# Redesigning a two-helix minibinder against a YfiR family protein

Our target was a YfiR family protein from Bacteroidota, and the binder was a 69-residue minibinder.

Target sequence: MPSWLQKGRVLKVLLLVPLLFAATDPREADKDTTAIVQASYIYNIAKLVDWKDPGMKSGTFVISVLGSSNLYQELVKKYAQKSIGKQAIEVRKLPRSAEVGTCHVLFVARDELALLPAIRKTIADRNTLLVTDYPDALEDGSVVNFVVVDNVVKYEISLPNARKHRLEVGSTLVQLAYVAQQ

Starting binder sequence: QDEFDDDDDDDDDEDAEELKRTFQQAVQQLAEMYESGQATDDGLQRVSNNFDRAMEQLQQKIARRRRRQ

Co-folded model of the target and the binder:
Amino acid sequence: MPSWLQKGRVLKVLLLVPLLFAATDPREADKDTTAIVQASYIYNIAKLVDWKDPGMKSGTFVISVLGSSNLYQELVKKYAQKSIGKQAIEVRKLPRSAEVGTCHVLFVARDELALLPAIRKTIADRNTLLVTDYPDALEDGSVVNFVVVDNVVKYEISLPNARKHRLEVGSTLVQLAYVAQQ
Amino acid sequence: QDEFDDDDDDDDDEDAEELKRTFQQAVQQLAEMYESGQATDDGLQRVSNNFDRAMEQLQQKIARRRRRQ
């Protein structure tokens, strides 16, 4: 073969890719991965809860998200085409307002805590599963609260708060909770 | 001590145990992803998809059985 052809095979750029690239940050799971787990928990927890009001058993199954754009996007991407029982899932992104329409699940992110007292008033008599992700949220009226324990996303549950919202919670959900308030 | 057993909800107890096992296995898989350092976007998507699928199939199985009753 002509020598010029072998020159095309010479690794002309001995690009010593510097092995001095910055190590990837090995911190715990980032916020995007938390939303993946939270969305799957909401979907599967909803399968283990009974909304007792007859009006909540027809139409769409409404999941409303206040805060957490990542959770909203994950719910839309993976779950908006699915169902809870016979009810097609509808996912709503709520504006920063205490005006909350009727929904089966209401997620309130920790960054929206300033609105929670007014939201609790609005939903006090509603058949709504209030879901949160901040410390001690069960004492603020949350039914399900996501926590991080040993770097793992887990959930807490309040049976008294579930009863106030006319929610029947399956025994599996109680038994597998990190904390279950009776 | 052997009272007549009026156990009308045997199927419900078995369903609850199967739901518990299915849910618990999924939670354990999530924990393993975190402990192994594999709690990446793709890793957690894979485990969450398996969780969702297992619960969907179990609910369909339960619903089919209860329609026969």
């Amino acid at each position: 073969m002509p020598s010029w052809l072998q020159k095309g095979r010479v690794l002309k750029v001995l690009l010593l890719v510097p092995l001095l690239f910055a190590a990837t940050d090995p911190r715990e799971a980032d916020k995007d991965t938390t939303a993946i787990v939270q969305a799957s928990y909401i979907y599967n927890i909803a399968k283990l809860v009974d909304w007792k009001d007859p009006g909540m058993k027809s139409g769409t199954f409404v999941i409303s998200v206040l805060g957490s754009s990542n959770l909203y996007q994950e719910l839309v991407k993976k779950y908006a085409q699915k169902s809870i029982g016979k009810q097609a899932i509808e996912v709503r992104k709520l504006p920063r307002s205490a005006e909350v329409g009727t929904c089966h699940v209401l997620f309130v992110a920790r960054d929206e805590l300033a609105l929670l007292p007014a939201i609790r008033k609005t939903i006090a008599d509603r058949n709504t599963l209030l879901v949160t992700d901040y410390p001690d949220a069960l004492e603020d009226g949350s039914v399900v609260n996501f926590v991080v324990v040993d770097n793992v996303v887990k959930y807490e549950i309040s049976l008294p708060n579930a009863r106030k919202h006319r929610l029947e919670v399956g025994s599996t959900l109680v038994q597998l909770a990190y904390v279950a308030q009776q | 001590q052997d009272e007549f057993d009026d156990d009308d909800d045997d199927d419900d107890d078995e369903d609850a145990e199967e739901l518990k096992r299915t849910f618990q296995q999924a939670v354990q898989q999530l924990a393993e992803m975190y402990e192994s350092g594999q709690a990446t976007d793709d890793g957690l998507q894979r485990v969450s998809n398996n969780f969702d699928r297992a619960m969907e199939q179990l609910q369909q199985k339960i619903a089919r059985r209860r329609r026969r009753q």

Nothing here was measured: the structures, like the effects of every mutation, are computed predictions.

## L30M + Y34F

We began on the binder's helix 1 with a double variant, L30M + Y34F, which is predicted to be neutral, so the parent stayed as it was. In the parent, binder Leu30 packed on target Val37 and Tyr41, and binder Tyr34 packed on Asn151 and Val152. Met30 kept only Val37, while Phe34 kept both its neighbors and added Val37. The likely reading is that one hydrophobic side chain stood in for another, and that the tyrosine hydroxyl was doing little.

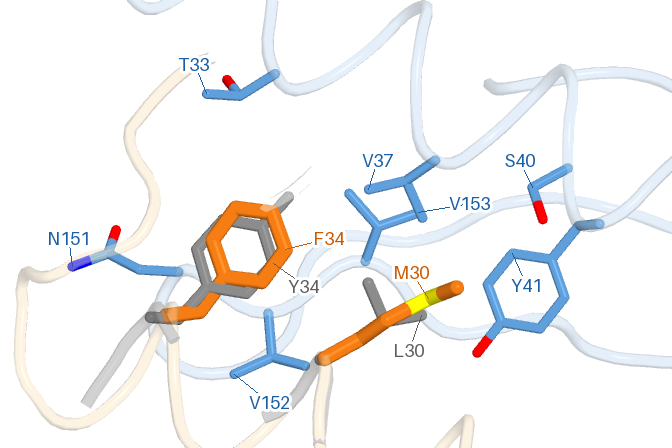
Close-up of L30M + Y34F, with the old side chains in gray, the new ones in orange and target residues, including Val37, Tyr41, Asn151 and Val152, in blue. In every panel, a dashed line is a polar contact in that particular model; some don't hold up in repeat predictions, and the text doesn't count them.

## F51W + E56Q

Next came a pair on helix 2, F51W + E56Q, computed to be strongly unfavorable. The parent was kept. Binder Phe51 had packed on target Asn44, while Glu56 had hydrogen-bonded to Tyr43, packed on it and formed a salt bridge with Lys82. The variant gave no reliable placement of the binder, so there were no new contacts to compare. Glutamine has no charge to offer a lysine, which may have contributed, but the pair cannot tell us which mutation did the harm.

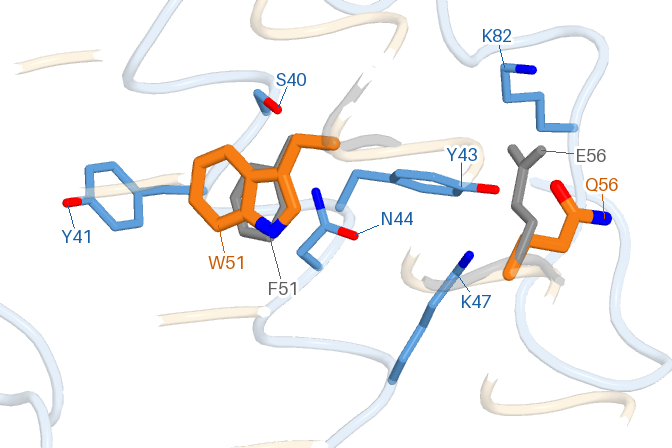
Close-up of F51W + E56Q, with target residues Asn44, Tyr43, Lys47 and Lys82 among those drawn.

## E56D

Here position 56 was changed alone, from one acid to a shorter one. E56D is predicted to be beneficial, and it was carried forward into the parent. Asp56 kept the hydrogen bond to target Tyr43, the packing on that ring and the salt bridge with Lys82, and it gained a second salt bridge, with Lys47. A negative charge shared between two lysines plausibly explains the gain.

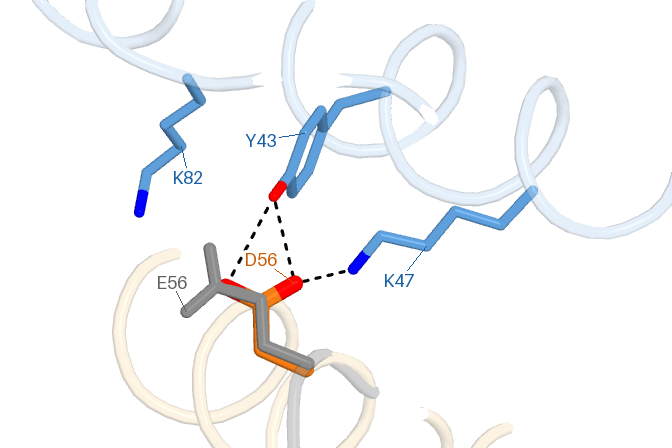
Close-up of E56D, with target residues Tyr43, Lys47 and Lys82.

## F23T + Q45S

This variant shortened one side chain on each helix: F23T on helix 1 and Q45S on helix 2. It is predicted to be strongly deleterious, and the parent did not change. Binder Phe23 had sat among target Tyr41, Leu48, Tyr155, Thr172 and Leu176. Gln45 had packed on Ile36 and hydrogen-bonded to Glu74 and Lys78. The model could no longer place the binder with confidence. Threonine is much smaller than phenylalanine and has no aromatic ring, so a loss of packing is a reasonable suspicion, though Q45S may share the blame.

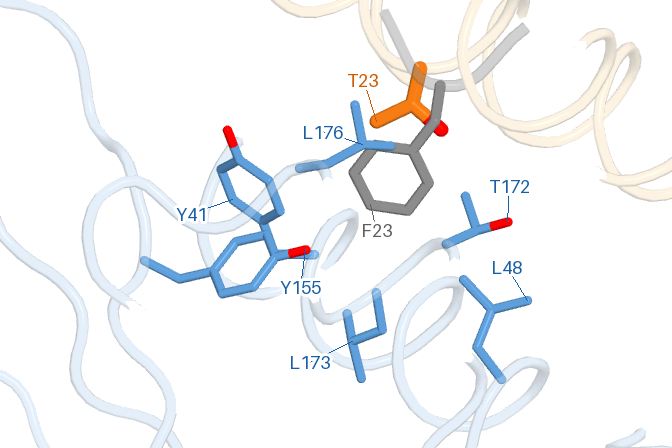
Close-up of the F23T side of the double variant, with target residues Tyr41, Leu48, Tyr155, Thr172 and Leu176 among those drawn.

## S48M

S48M, in the middle of helix 2, is computed to be strongly favorable, and it joined E56D in the parent. Ser48 had made a single hydrogen bond to target Lys78. Met48 gave that up and packed instead on Ile36, Val37, Ser40 and Tyr41, all on one target helix. There were small rearrangements nearby: binder Leu30 gained Val152 but lost Tyr41, Leu44 lost Val37, and Leu19 lost its firm packing on Leu48. The likeliest reason for the gain is that a long, nonpolar side chain suited this largely hydrophobic patch better than a small polar one.

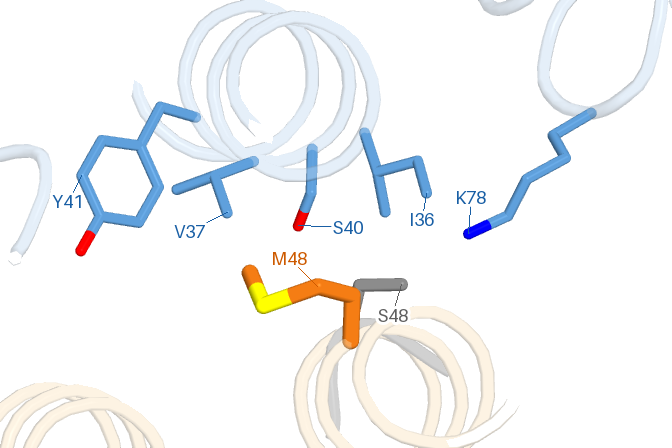
Close-up of S48M, with target residues Ile36, Val37, Ser40, Tyr41 and Lys78.

## Q45N

Q45N, one turn before Met48 on helix 2, is predicted to be neutral and was not adopted. Asn45 still packed on target Ile36 and still hydrogen-bonded to Lys78, but the hydrogen bond to Glu74 was gone. Asparagine is the same amide on a shorter side chain, which fits the partial loss. Far away, binder Phe4 picked up contacts with target Asp50, Val169 and Gly170, with no predicted benefit overall.

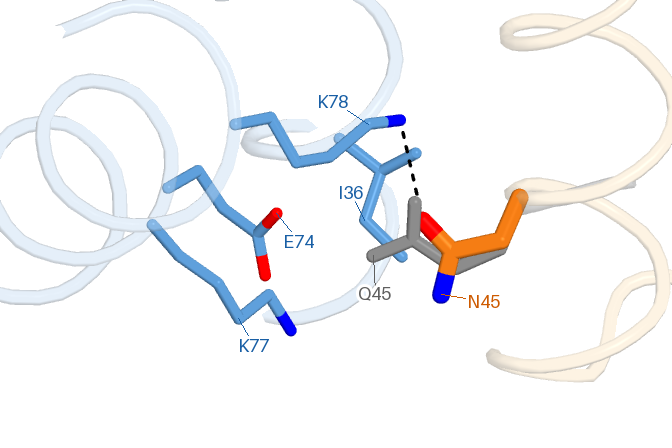
Close-up of Q45N, with target residues Ile36, Glu74, Lys77 and Lys78.

## Y34A

Back on helix 1, Y34A removed nearly the whole side chain, yet it too is computed to be neutral. The parent kept its tyrosine. Tyr34 had packed on target Asn151 and Val152, at the edge of a strand; Ala34 touched only Asn151. Because so large a cut cost so little, we infer that the aromatic ring contributed little at this position.

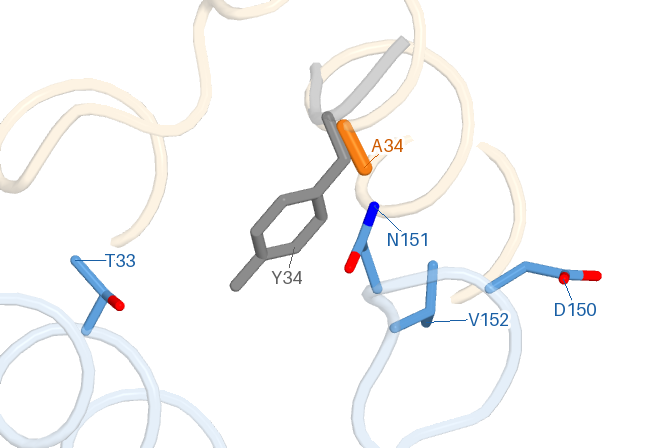
Close-up of Y34A, with target residues Thr33, Asp150, Asn151 and Val152.

## N49D

N49D on helix 2 exchanged a neutral side chain for a charged one of similar size. No real change is predicted, and the parent stood. Asn49 had hydrogen-bonded to target Lys78; Asp49 formed a salt bridge with the same lysine. Opposite charges attract, but at this spot the swap seems to have replaced one adequate polar contact with another.

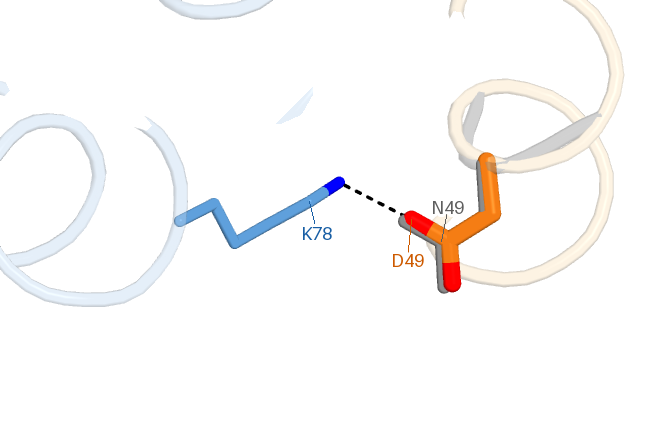
Close-up of N49D, with target residue Lys78.

## L19G + F23M

Two neighbors on helix 1 changed together in L19G + F23M, which is predicted to be strongly deleterious. The parent was retained. Leu19 had made only light contact with target Leu48 and Thr172, and Gly19 merely brushed Leu176. Met23 held on to Tyr155 and Leu176 but lost Tyr41, while binder Asp52 gained packing on Tyr43. Glycine has no side chain to pack and tends to loosen a helix, which may be part of the answer, but the two mutations were not separated.

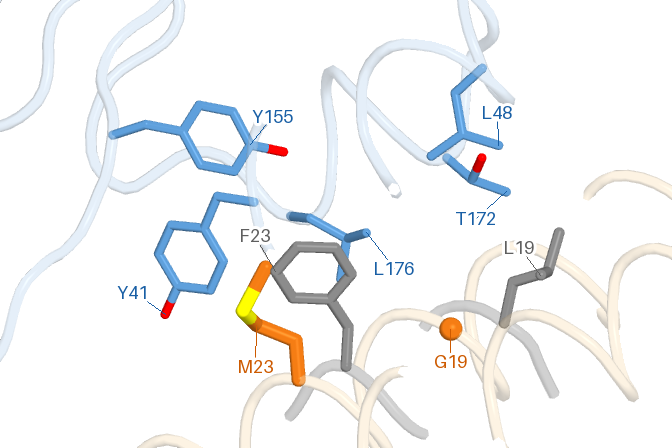
Close-up of L19G + F23M, with target residues Tyr41, Leu48, Tyr155, Thr172 and Leu176.

## Y34H

Position 34 came up again with Y34H, computed to be neutral, so tyrosine stayed in the parent. His34 packed on target Asn151 but no longer on Val152. Elsewhere, binder Asp41 came close to target Asp32, a pairing of like charges that would not be expected to help. The smaller, more polar ring was apparently tolerated because this position asked for little.

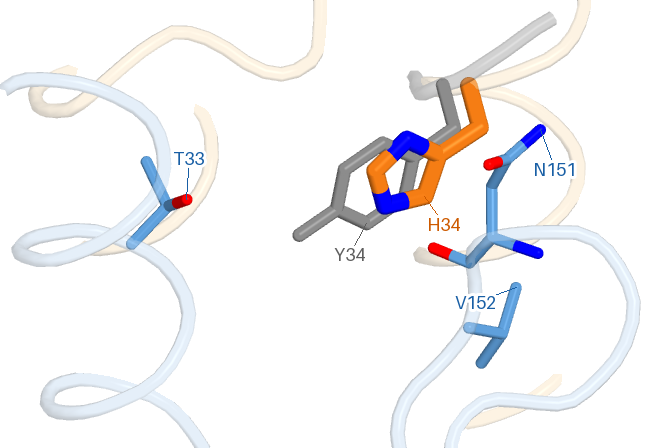
Close-up of Y34H, with target residues Thr33, Asn151 and Val152.

## A16K + Q28R

A16K + Q28R placed two positive charges on helix 1. The pair is predicted to be neutral, and neither mutation was carried forward. Ala16 had grazed target Thr172, and Lys16 did no more than graze Ser171 and Thr172. Position 28 had no lasting target contact before or after. Binder Leu19 did pack more firmly, on Leu48 and Thr172, while Asp41 again sat near target Asp32. With so little contact at either mutated position, a small effect is unsurprising.

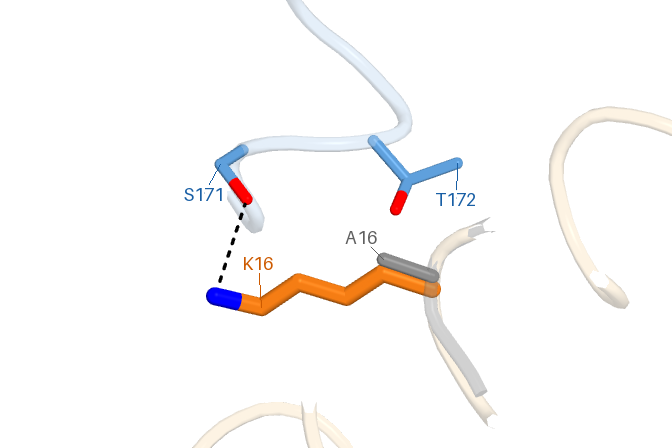
Close-up of the A16K side of the double variant, with target residues Ser171 and Thr172.

## Q59Y

Near the end of helix 2, Q59Y is computed to be neutral, and the parent kept glutamine. Gln59 had packed on target Lys47; Tyr59 did the same and also reached Leu48. The larger aromatic side chain therefore made more contact without a predicted gain, and the contacts alone do not say why.

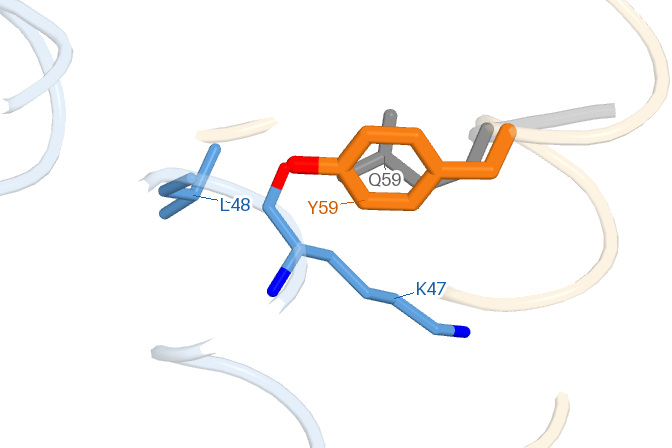
Close-up of Q59Y, with target residues Lys47 and Leu48.

## Y34W + D41N

Y34W on helix 1 was paired with D41N at the start of helix 2. The combination is predicted to be neutral and was set aside. Trp34 packed on target Asn151 and hydrogen-bonded to its backbone, but lost Val152. Asn41 made only light contact with Asp32, Thr33 and Ile36, where Asp41 had packed on Ile36. Asparagine removed a negative charge near target Asp32, yet no net benefit appeared; opposing effects within the pair cannot be ruled out.

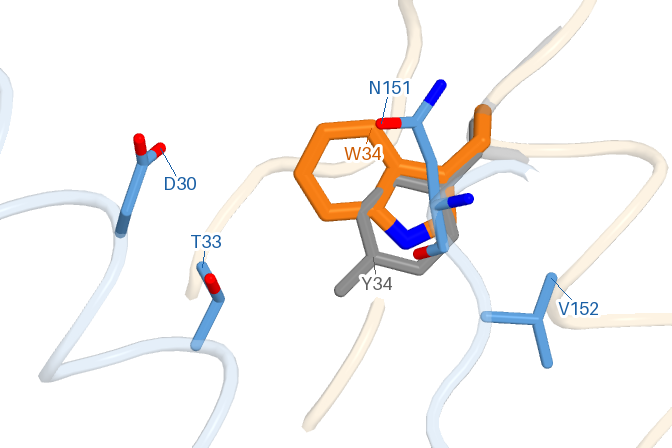
Close-up of the Y34W side of the double variant, with target residues Asp30, Thr33, Asn151 and Val152.

## M48E

M48E put a charged side chain where the parent had methionine, and it is computed to be strongly unfavorable. The parent kept Met48. The binder settled in a different pose, in which Glu48 packed on and hydrogen-bonded to target Gln175. Contacts with Ile36, Val37, Ser40 and Tyr41 were all lost. Charged groups are costly to bury against nonpolar side chains, which probably explains why the original arrangement was abandoned.

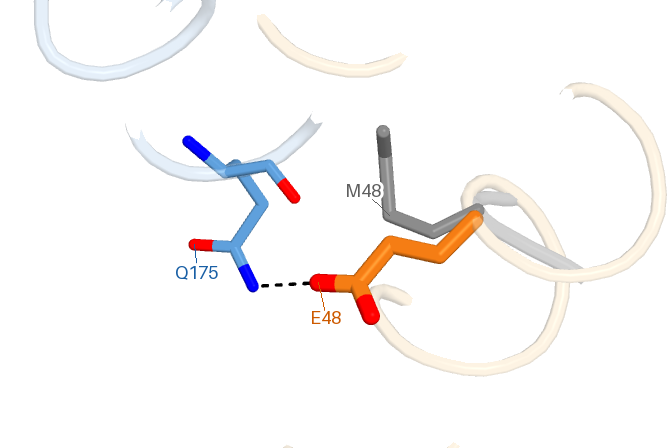
Close-up of M48E, with the old binder laid onto the new pose and target residue Gln175 drawn.

## K20S + Q24L

On helix 1, K20S + Q24L is predicted to be strongly deleterious, leaving the parent unchanged. Lys20 and Gln24 had both packed on target Leu176. Leu24 still did, while Ser20 moved to Thr172, and the pose shifted. Leu19 gained Leu48, Leu30 exchanged Val152 for Tyr41, and Asp52 gained Tyr43. These contacts do not account for so large a drop, and the two mutations cannot be judged separately.

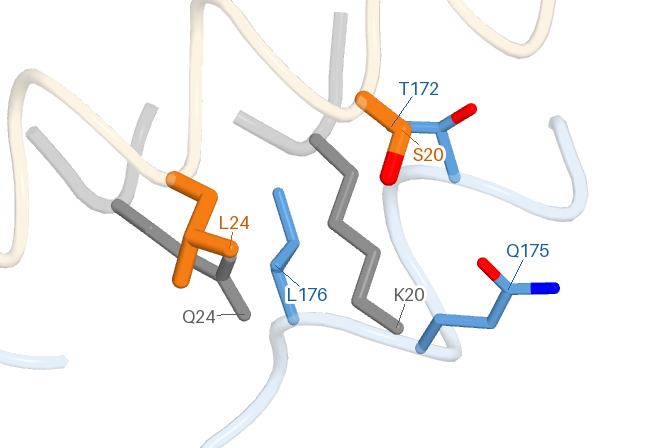
Close-up of K20S + Q24L, with target residues Thr172, Gln175 and Leu176.

## D56P

D56P is computed to be strongly unfavorable, and Asp56 stayed in the parent. The aspartate had hydrogen-bonded to target Tyr43, packed on it and bridged Lys47 and Lys82. Pro56 made no lasting contact at all. The pose shifted, and helix 1 lost the packing of Lys20 and Gln24 on Leu176 and of Leu30 on Val152. Proline carries no charge and usually disrupts a helix, so both the contact and the scaffold may have suffered.

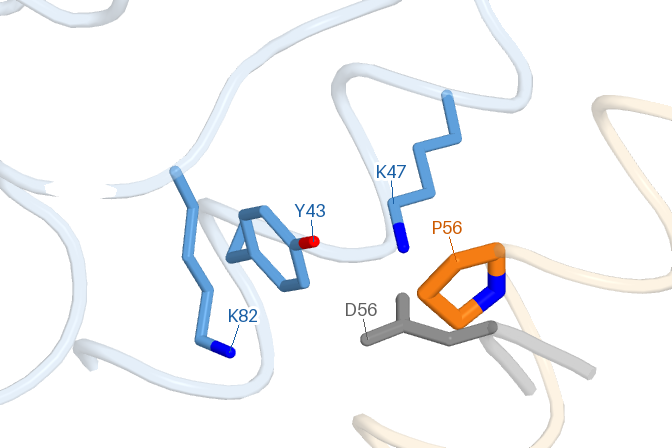
Close-up of D56P, with target residues Tyr43, Lys47 and Lys82.

## L19I + Q59M

L19I + Q59M changed one residue on each helix. It is predicted to be beneficial, and both mutations entered the parent. Ile19 packed on target Leu48, where Leu19 had made only light contact. Met59 packed on Lys47, as Gln59 had, and binder Asp52 gained packing on Tyr43. Better nonpolar contact at position 19 is a plausible reason, but the credit belongs to the pair, since neither mutation was tested alone.

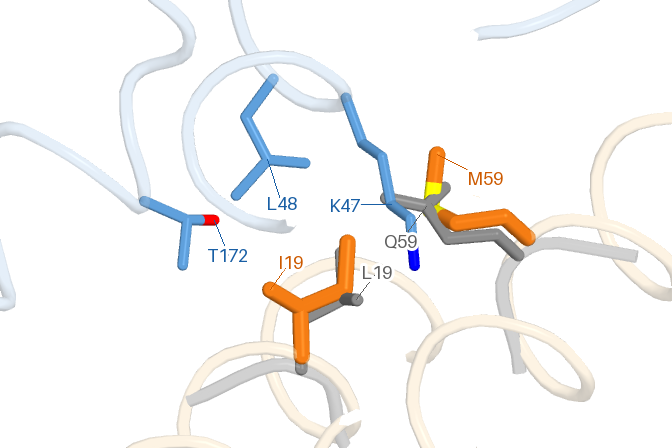
Close-up of L19I + Q59M, with target residues Lys47, Leu48 and Thr172.

## F23W

F23W enlarged the aromatic side chain on helix 1 and is computed to be neutral, so phenylalanine remained. Phe23 had packed on target Asn44, Leu48 and Leu176. Trp23 kept all three and added Tyr41, Ile45 and Tyr155. The extra contact brought no predicted gain, perhaps because phenylalanine already met the need for an aromatic group.

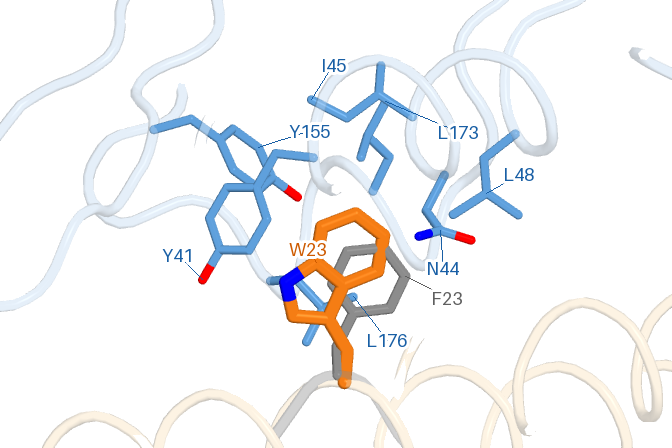
Close-up of F23W, with target residues Tyr41, Asn44, Ile45, Leu48, Tyr155 and Leu176 among those drawn.

## The final design

The best design overall was the parent left standing after F23W. It carries L19I, S48M, E56D and Q59M, and is predicted to be far better than the start.

Final binder sequence: QDEFDDDDDDDDDEDAEEIKRTFQQAVQQLAEMYESGQATDDGLQRVMNNFDRAMDQLMQKIARRRRRQ

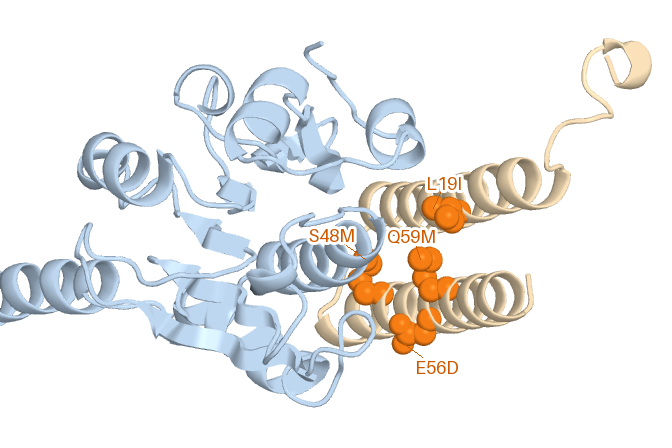
The whole final complex, with the target in pale blue, the binder in pale orange and the side chains that differ from the start as orange spheres.

## What this target wants from a binder

The predictions favor a nonpolar center on helix 2. Position 48 gave the clearest lesson: methionine against target Ile36, Val37, Ser40 and Tyr41 was favored over serine, and glutamate was strongly disfavored.

At position 56, they favor a short acid facing Tyr43, Lys47 and Lys82. Aspartate beat glutamate, and proline was strongly disfavored. Glutamine failed only alongside F51W, so its own effect is unknown.

On helix 1, position 23 appears to want a large aromatic side chain near Leu48 and Leu176. Phenylalanine and tryptophan were equivalent, while threonine and methionine appeared only in failed pairs. Position 19 probably suits a branched nonpolar residue near Leu48, and glycine looks risky, but both hints come from pairs. Lys20 and Gln24 are best left together until they are tested singly.

Other positions were forgiving. Position 34 accepted alanine and histidine, and phenylalanine and tryptophan within neutral pairs. Position 45 accepted asparagine, and position 49 accepted either asparagine or aspartate facing Lys78. At position 59, tyrosine matched glutamine, while methionine was favored only together with L19I.

In short, the predictions favor filling the Ile36–Tyr41 patch with nonpolar bulk, answering the lysines with a well-placed acid, and keeping charge out of the former and proline out of helix 2 at position 56. They also caution that more contact, as with F23W and Q59Y, need not mean a better design.